Engineer: How does a binder grip a surface where greasy side chains lie among charged ones, with an acidic loop beside a set of strands? That is the problem on this DUF4390 domain-containing protein from Ignavibacteria.

The target: MDKNMLAVSIFPVEVNGSIKDPLESARELDIITDKSFYDLVDEFKIKLSVKNNLLRDVKIINDNCRMPVFILEKKIDEYWERVYLSDNFGIPVRSISQTEVVSGGSYDFEINIYSSEILDDDINGYYRLRFNLIDKESSKRLPEKYLYSNVFNIGGGL

The starting nanobody: QVQLVESGGGLVQAGASLRLSCAASGSIEDYLIAPMGWYRQAPGKQRELVAAISLKKRTTNYADSVKGRFTISRDRAKNMVYLQMNSLKPEDTAVYYCNFVLKRGRITQNSWGQGTQVTVSS

This is the structural model for those sequences.
Amino acid sequence: MDKNMLAVSIFPVEVNGSIKDPLESARELDIITDKSFYDLVDEFKIKLSVKNNLLRDVKIINDNCRMPVFILEKKIDEYWERVYLSDNFGIPVRSISQTEVVSGGSYDFEINIYSSEILDDDINGYYRLRFNLIDKESSKRLPEKYLYSNVFNIGGGL
Amino acid sequence: QVQLVESGGGLVQAGASLRLSCAASGSIEDYLIAPMGWYRQAPGKQRELVAAISLKKRTTNYADSVKGRFTISRDRAKNMVYLQMNSLKPEDTAVYYCNFVLKRGRITQNSWGQGTQVTVSS
């Protein structure tokens, strides 16, 4: 049973742009994975969409290969632990590789995760991705709530 | 660029307790922390493992000589690692070092603090 169906009688959940009611889930920018679960394989791919319904343009910070830098976090008990870093994460670069997502626009991309590089011997579990997004005009990092994907499962069984 | 700073050492009587703290600072966000732990080195002896947390194995390990007396813990929000030392004995006298094993991509490296002295008198 989808728990979101229990709330459908109240009001629209996703009204992108302006938010007046906290119960409407004010998602002005979303990072969404293509699946809610992924089978565990040696190399698995996650397709993502960044949907920008903010009133301003944003940029996604990339590595030197024009791939968004990211952190994979695993839920351990009540906490999120970093268990995987994208290639070249945290290494100083002079590259200005950034992907612009204009106000009202979206951007689709794909990342690869190698299961042997995940820092947990038991890979099954719940995960989220964290990206580095900035406001185009100010170059300041967006508020923390906009930096995360939805939660998804790896390993297909729990 | 990660610095570890130990604190909480001192001179105490046998049977007393101490709590060591290890604060990580610098570019800690750029790394995964594989194991984290405490080592000690008594005069004239080699450095030995006291206690460690493995996030990869999700286990803790203790030297036999400290089991039941020492407890390692972490505060994830503060990037702190602690060693609670109870029922201290003169043989626990040593410099205690904090260690984080840092991983980024294929690079694995150790980060060590400067150490904190623990002296237990009878």

Analyst: Every structure here is computed, and each edit's effect is inferred from the modelled interface rather than measured. Numbering runs sequentially along each chain, without an antibody scheme.

Engineer: The first trial is E29→S/A34→Y in the binder's CDR1. E29 makes a backbone hydrogen bond to target R82, and A34 rests against target L119. What happens?

Analyst: It underperforms badly in silico, with no reliable binding pose. Tyrosine may be too large beside L119, though the two edits cannot be separated.

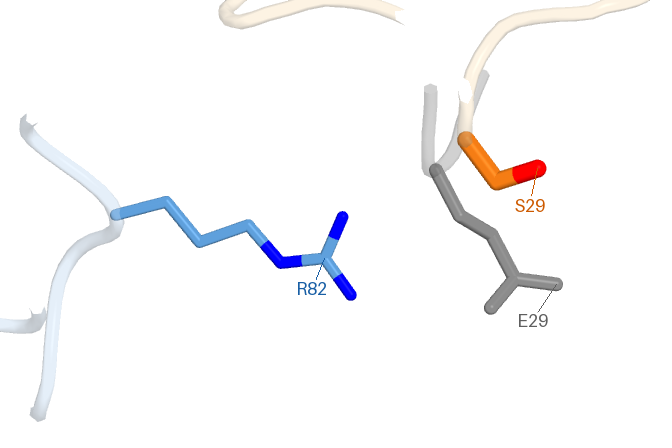
E29→S near target R82, with the old side chain gray, the new one orange and target residues blue. In every panel, a dashed line is a polar contact in that particular model; the discussion ignores those that don't recur across predictions.

Engineer: What about D30→Y/M36→I, also in CDR1? D30 lies against target G90, while M36 has no stable contact.

Analyst: The modelled interface improves, making this the current lead. Y30 meets target F89, I36 stays clear, and binder E29 loses its bond to target R82. An aromatic ring plausibly suits this nonpolar loop better than a carboxylate, but I36 could contribute indirectly.

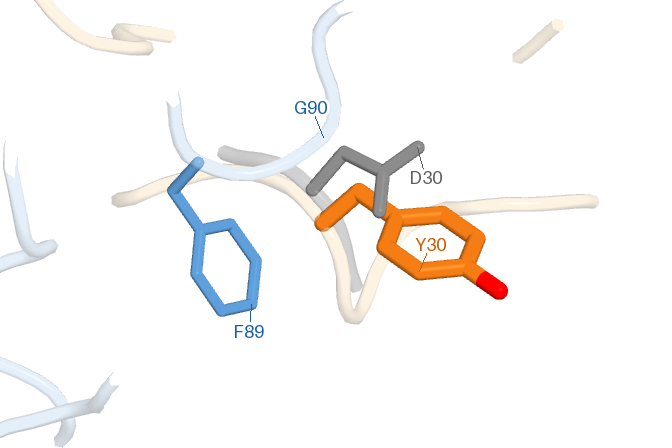
D30→Y with target F89 and G90.

Engineer: Next is A34→L/L102→I. A34 now only grazes target L119, and L102 in CDR3 has no consistent partner.

Analyst: The pair is predicted to impair binding. L34 settles against L119, but binder L32 loses its contact there, and I102 gains none. The leucines may compete in this setting, or the branched I102 may shift the loops.

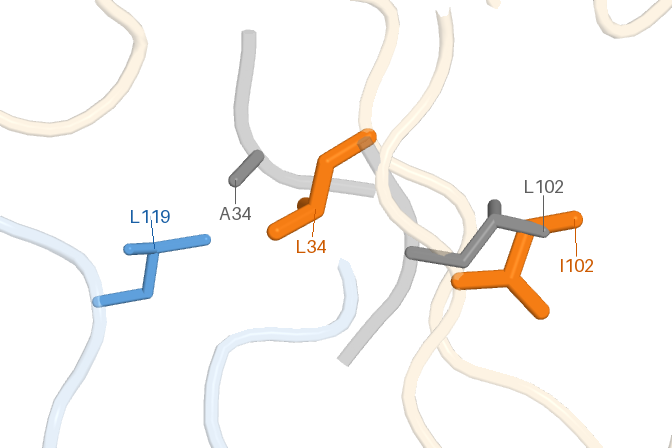
A34→L/L102→I with target L119.

Engineer: And K57→Q/R58→F/K103→L/R104→Y? In CDR2, K57 brushes target D121, while R58 touches target I76 and forms salt bridges with D120 and D122, despite target K74 nearby. In CDR3, K103 skims target L85 and R104 hydrogen-bonds to the target's G90 backbone.

Analyst: The modelled interface deteriorates sharply, and no dependable pose emerges. Removing so much positive charge probably costs the attraction to the acidic loop.

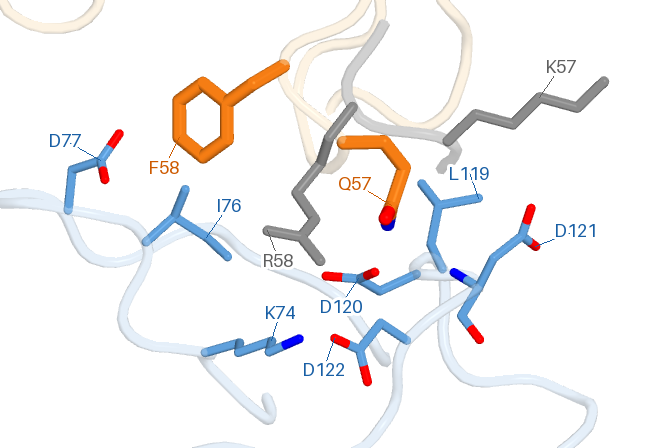
R58→F/K57→Q laid onto the earlier pose, with target residues including I76 and D120 to D122.

Engineer: Consider E29→F/Y31→R/I33→D/L55→N. Y31 has a backbone hydrogen bond to target R82. The rest touch the target lightly: E29 at R82 and F89, I33 at R82 and L119, and CDR2's L55 at E81 and L119.

Analyst: It underperforms the current lead by a wide margin in silico and cannot be placed with confidence. Polar replacements at 31, 33 and 55 might unsettle the binder's loop packing.

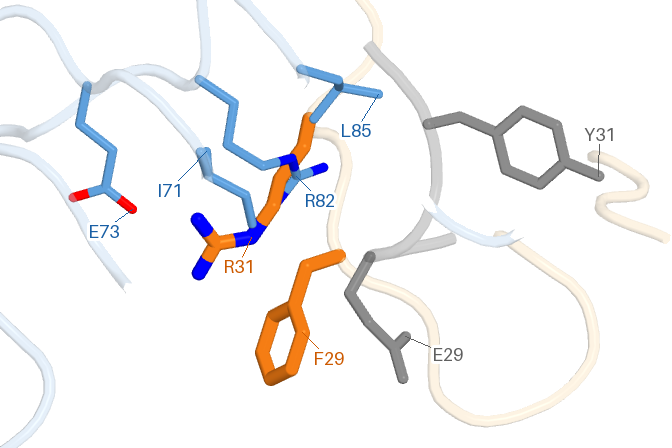
E29→F/Y31→R laid onto the earlier pose, with target I71, E73, R82 and L85.

Engineer: How does Y30→M/A34→H/K57→L/R58→S fare? Y30 leans on target F89, A34 and K57 graze target L119 and D121 respectively, and R58 pairs with the target's aspartates.

Analyst: It is predicted to impair binding severely, leaving the pose uncertain. Serine cannot replace arginine's salt bridges, a likely cause, though the other edits may add to it.

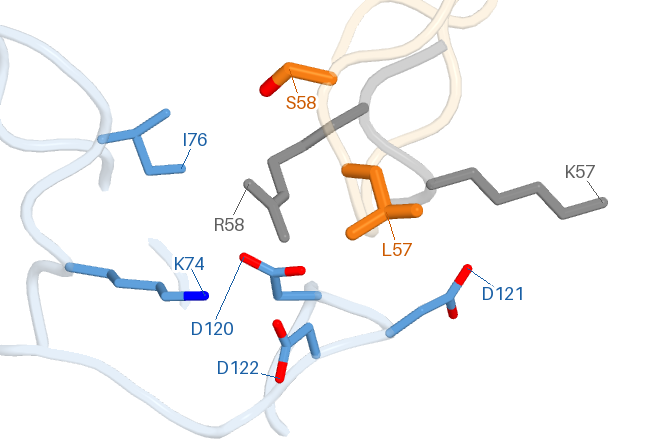
R58→S/K57→L with target K74, I76 and D120 to D122.

Engineer: Then comes A34→L/P35→S/R106→S/Q109→E. A34 just reaches target L119; its neighbour P35 and the two CDR3 residues have no lasting contacts.

Analyst: This outperforms in silico and becomes the current lead. L34 packs against L119, now without displacing binder L32, and the other edits stay off the target. Since A34→L also appears in a losing trial, context seems to matter. Perhaps removing proline lets CDR1 accommodate both leucines.

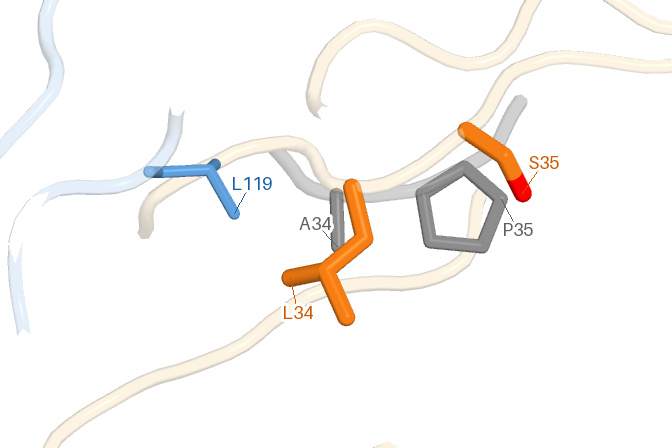
A34→L/P35→S with target L119.

Engineer: What of E29→Y/R104→N? Both old residues brush target F89, and E29 also skims target R82.

Analyst: The modelled interface holds about level, so the current lead stays. Y29 makes a backbone hydrogen bond to R82, while N104 touches target L85 and bonds to the F89 backbone. These added contacts bring no clear gain, for no evident reason.

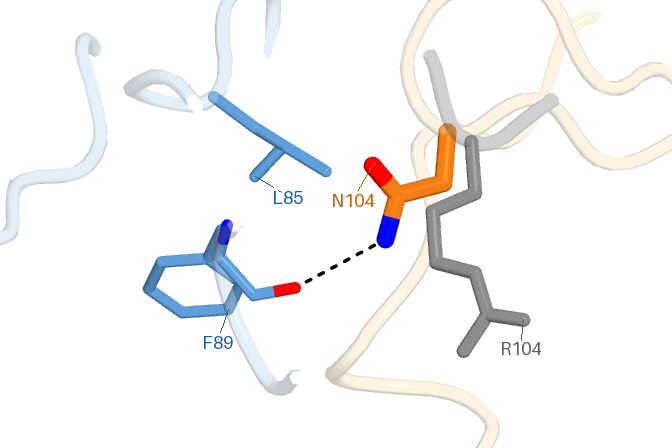
R104→N with target L85 and F89.

Engineer: And E29→W/Y30→W/L55→H/R104→W? Y30 sits against target F89 and G90. The others have glancing target contacts: E29 with R82 and F89, L55 with E81 and L119, and R104 with F89.

Analyst: The modelled interface deteriorates. W29 packs against R82 with a backbone bond, W30 keeps F89, H55 grazes L119, and W104 touches G90 and bonds to the F89 backbone. However, binder Y31 loses its bond to R82, suggesting that the bulky rings nudge CDR1 out of place.

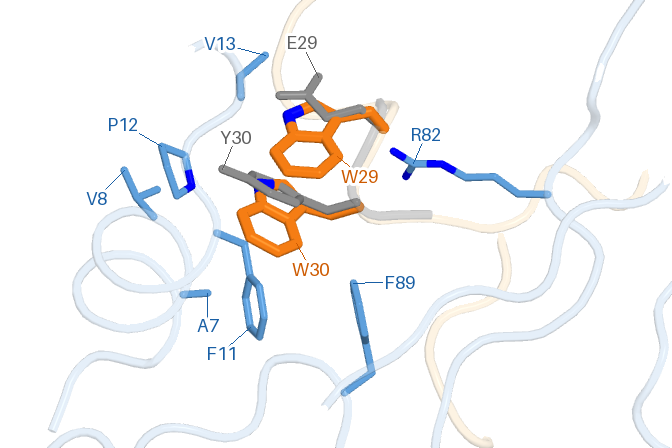
Y30→W/E29→W, with the old binder laid onto the new pose and target residues including R82 and F89.

Engineer: Next is E29→S/Y30→D/Y31→V/V101→Q. E29 and Y30 sit as before, Y31 bonds to target R82, and CDR3's V101 has no regular contact.

Analyst: It underperforms in silico. V31 keeps the backbone bond, S29 still touches lightly, and Q101 gains no partner, but D30 only skims the target. Lost aromatic packing at F89 and G90 is a reasonable explanation.

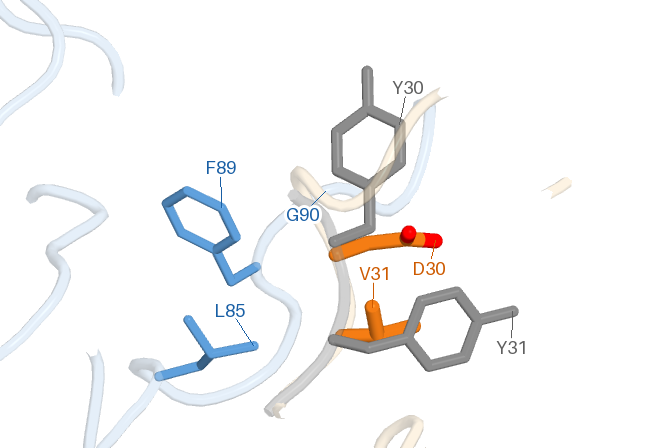
Y30→D/Y31→V with target L85, F89 and G90.

Engineer: What about Y31→W/L32→Y/L34→Y/K56→N? Y31 bonds to target R82, L32 nestles against target R82 to L85 and L119, and L34 shares L119. K56 in CDR2 lies along target L119 and D120, holding D121 by a salt bridge and a backbone-to-backbone bond.

Analyst: These are predicted to impair binding greatly, with no trustworthy pose. Larger rings may crowd the patch the leucines fill, and asparagine lacks the charge to pair with D121.

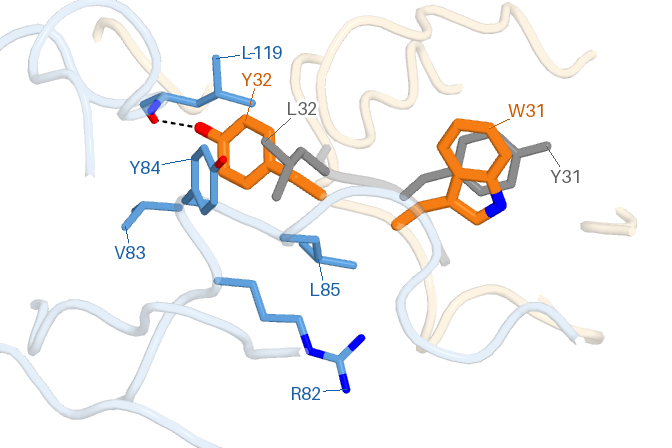
L32→Y/Y31→W with target R82 to L85 and L119.

Engineer: And G26→K/V101→Q, in CDR1 and CDR3? Neither old residue touches the target consistently.

Analyst: The pair is predicted to improve binding, and both edits enter the current lead. Neither new residue makes a stable contact, and binder framework R76 stops packing against target E81 while keeping its salt bridge. The contacts do not explain the gain.

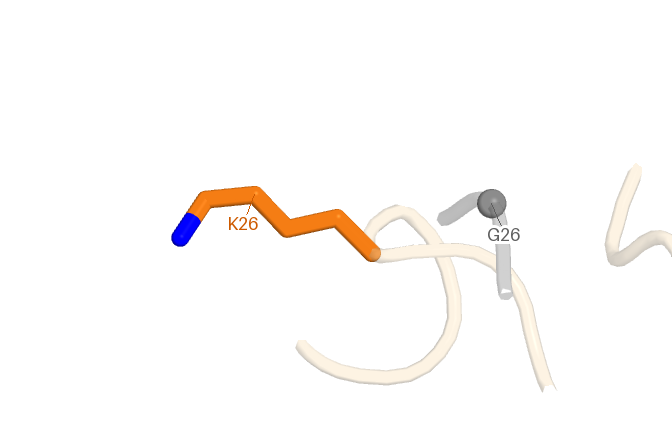
G26→K, with no target residue close enough to draw.

Engineer: How about L55→Y/R58→Y? L55 now rests on target E81. R58 lies against target I76 and D120, with salt bridges to D120 and D122.

Analyst: The modelled interface deteriorates steeply. Both tyrosines retain the packing partners, but the salt bridges from 58 vanish and binder K56 slips off D120. Packing apparently cannot substitute for charge here, although Y55 may share the blame.

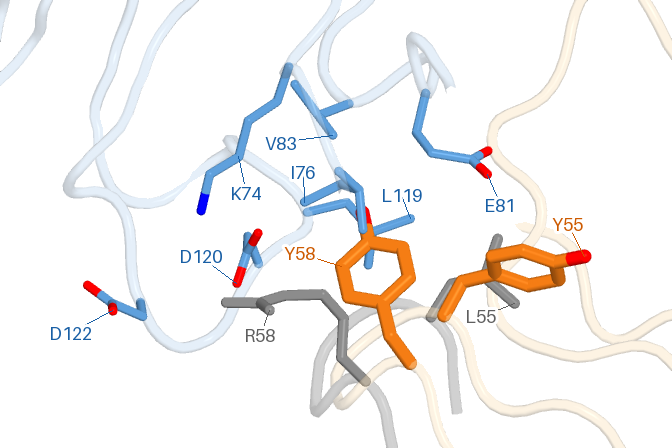
R58→Y/L55→Y with target residues including I76, E81, D120 and D122.

Engineer: Consider Y30→W/Y31→E/I33→M/L34→I. On the target, Y30 meets G90, Y31 bonds to R82, I33 brushes R82 and L119, and L34 presses on L119.

Analyst: In silico it underperforms heavily, without a settled pose. Changing so many neighbours of binder L32 may distort the loop that presents it.

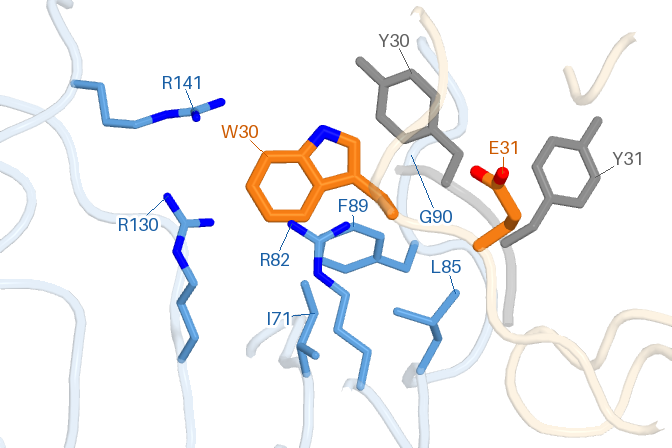
Y31→E/Y30→W with target residues including R82, L85, F89 and G90.

Engineer: And E29→K/Y30→L/L32→R/L55→V? E29 grazes target R82 and F89, Y30 meets target G90, L32 spans the target's strand and L119, and L55 touches target E81.

Analyst: This is predicted to impair binding drastically, and its placement is unresolved. Forcing arginine's charge against target V83, L85 and L119 is the likeliest cause, though it is not isolated.

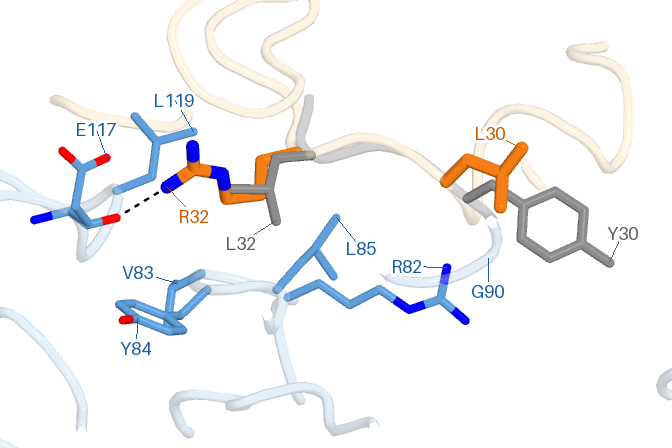
L32→R/Y30→L with target residues including R82 to L85, G90 and L119.

Engineer: Which design comes out best overall?

Analyst: The one carrying G26→K/D30→Y/A34→L/P35→S/M36→I/V101→Q/R106→S/Q109→E. It far outperforms the start in silico, with a confidently modelled interface.

Its sequence: QVQLVESGGGLVQAGASLRLSCAASKSIEYYLILSIGWYRQAPGKQRELVAAISLKKRTTNYADSVKGRFTISRDRAKNMVYLQMNSLKPEDTAVYYCNFQLKRGSITENSWGQGTQVTVSS

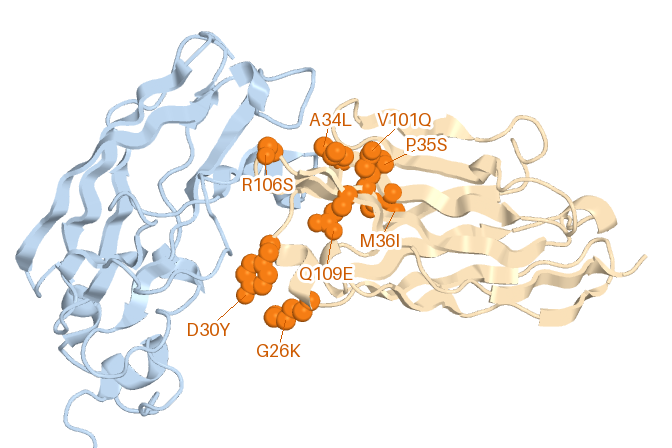
The final complex, with the target pale blue, the binder pale orange and side chains differing from the start as orange spheres.

Engineer: So what does this target want from a binder?

Analyst: The predictions favor a nonpolar CDR1 flanked by positive charge. Binder L32 covers the target's R82 to L85 strand and shares L119 with binder L34, whose benefit seems to depend on context. Binder Y30 lies against the target's G90 loop, while binder I28 and Y31 make backbone bonds to target R82.

Basic side chains meet the acids: binder K56 and R58 hold target D120 to D122, framework R74 and R76 pair with target E81, and binder K103 reaches target E117. Judging from combined edits, the predictions disfavor removing charge at binder 56 or 58, putting arginine at 32 or aspartate at 30, and placing aromatic rings at 32 or 34. Extra peripheral contacts alone do not assure better predicted binding.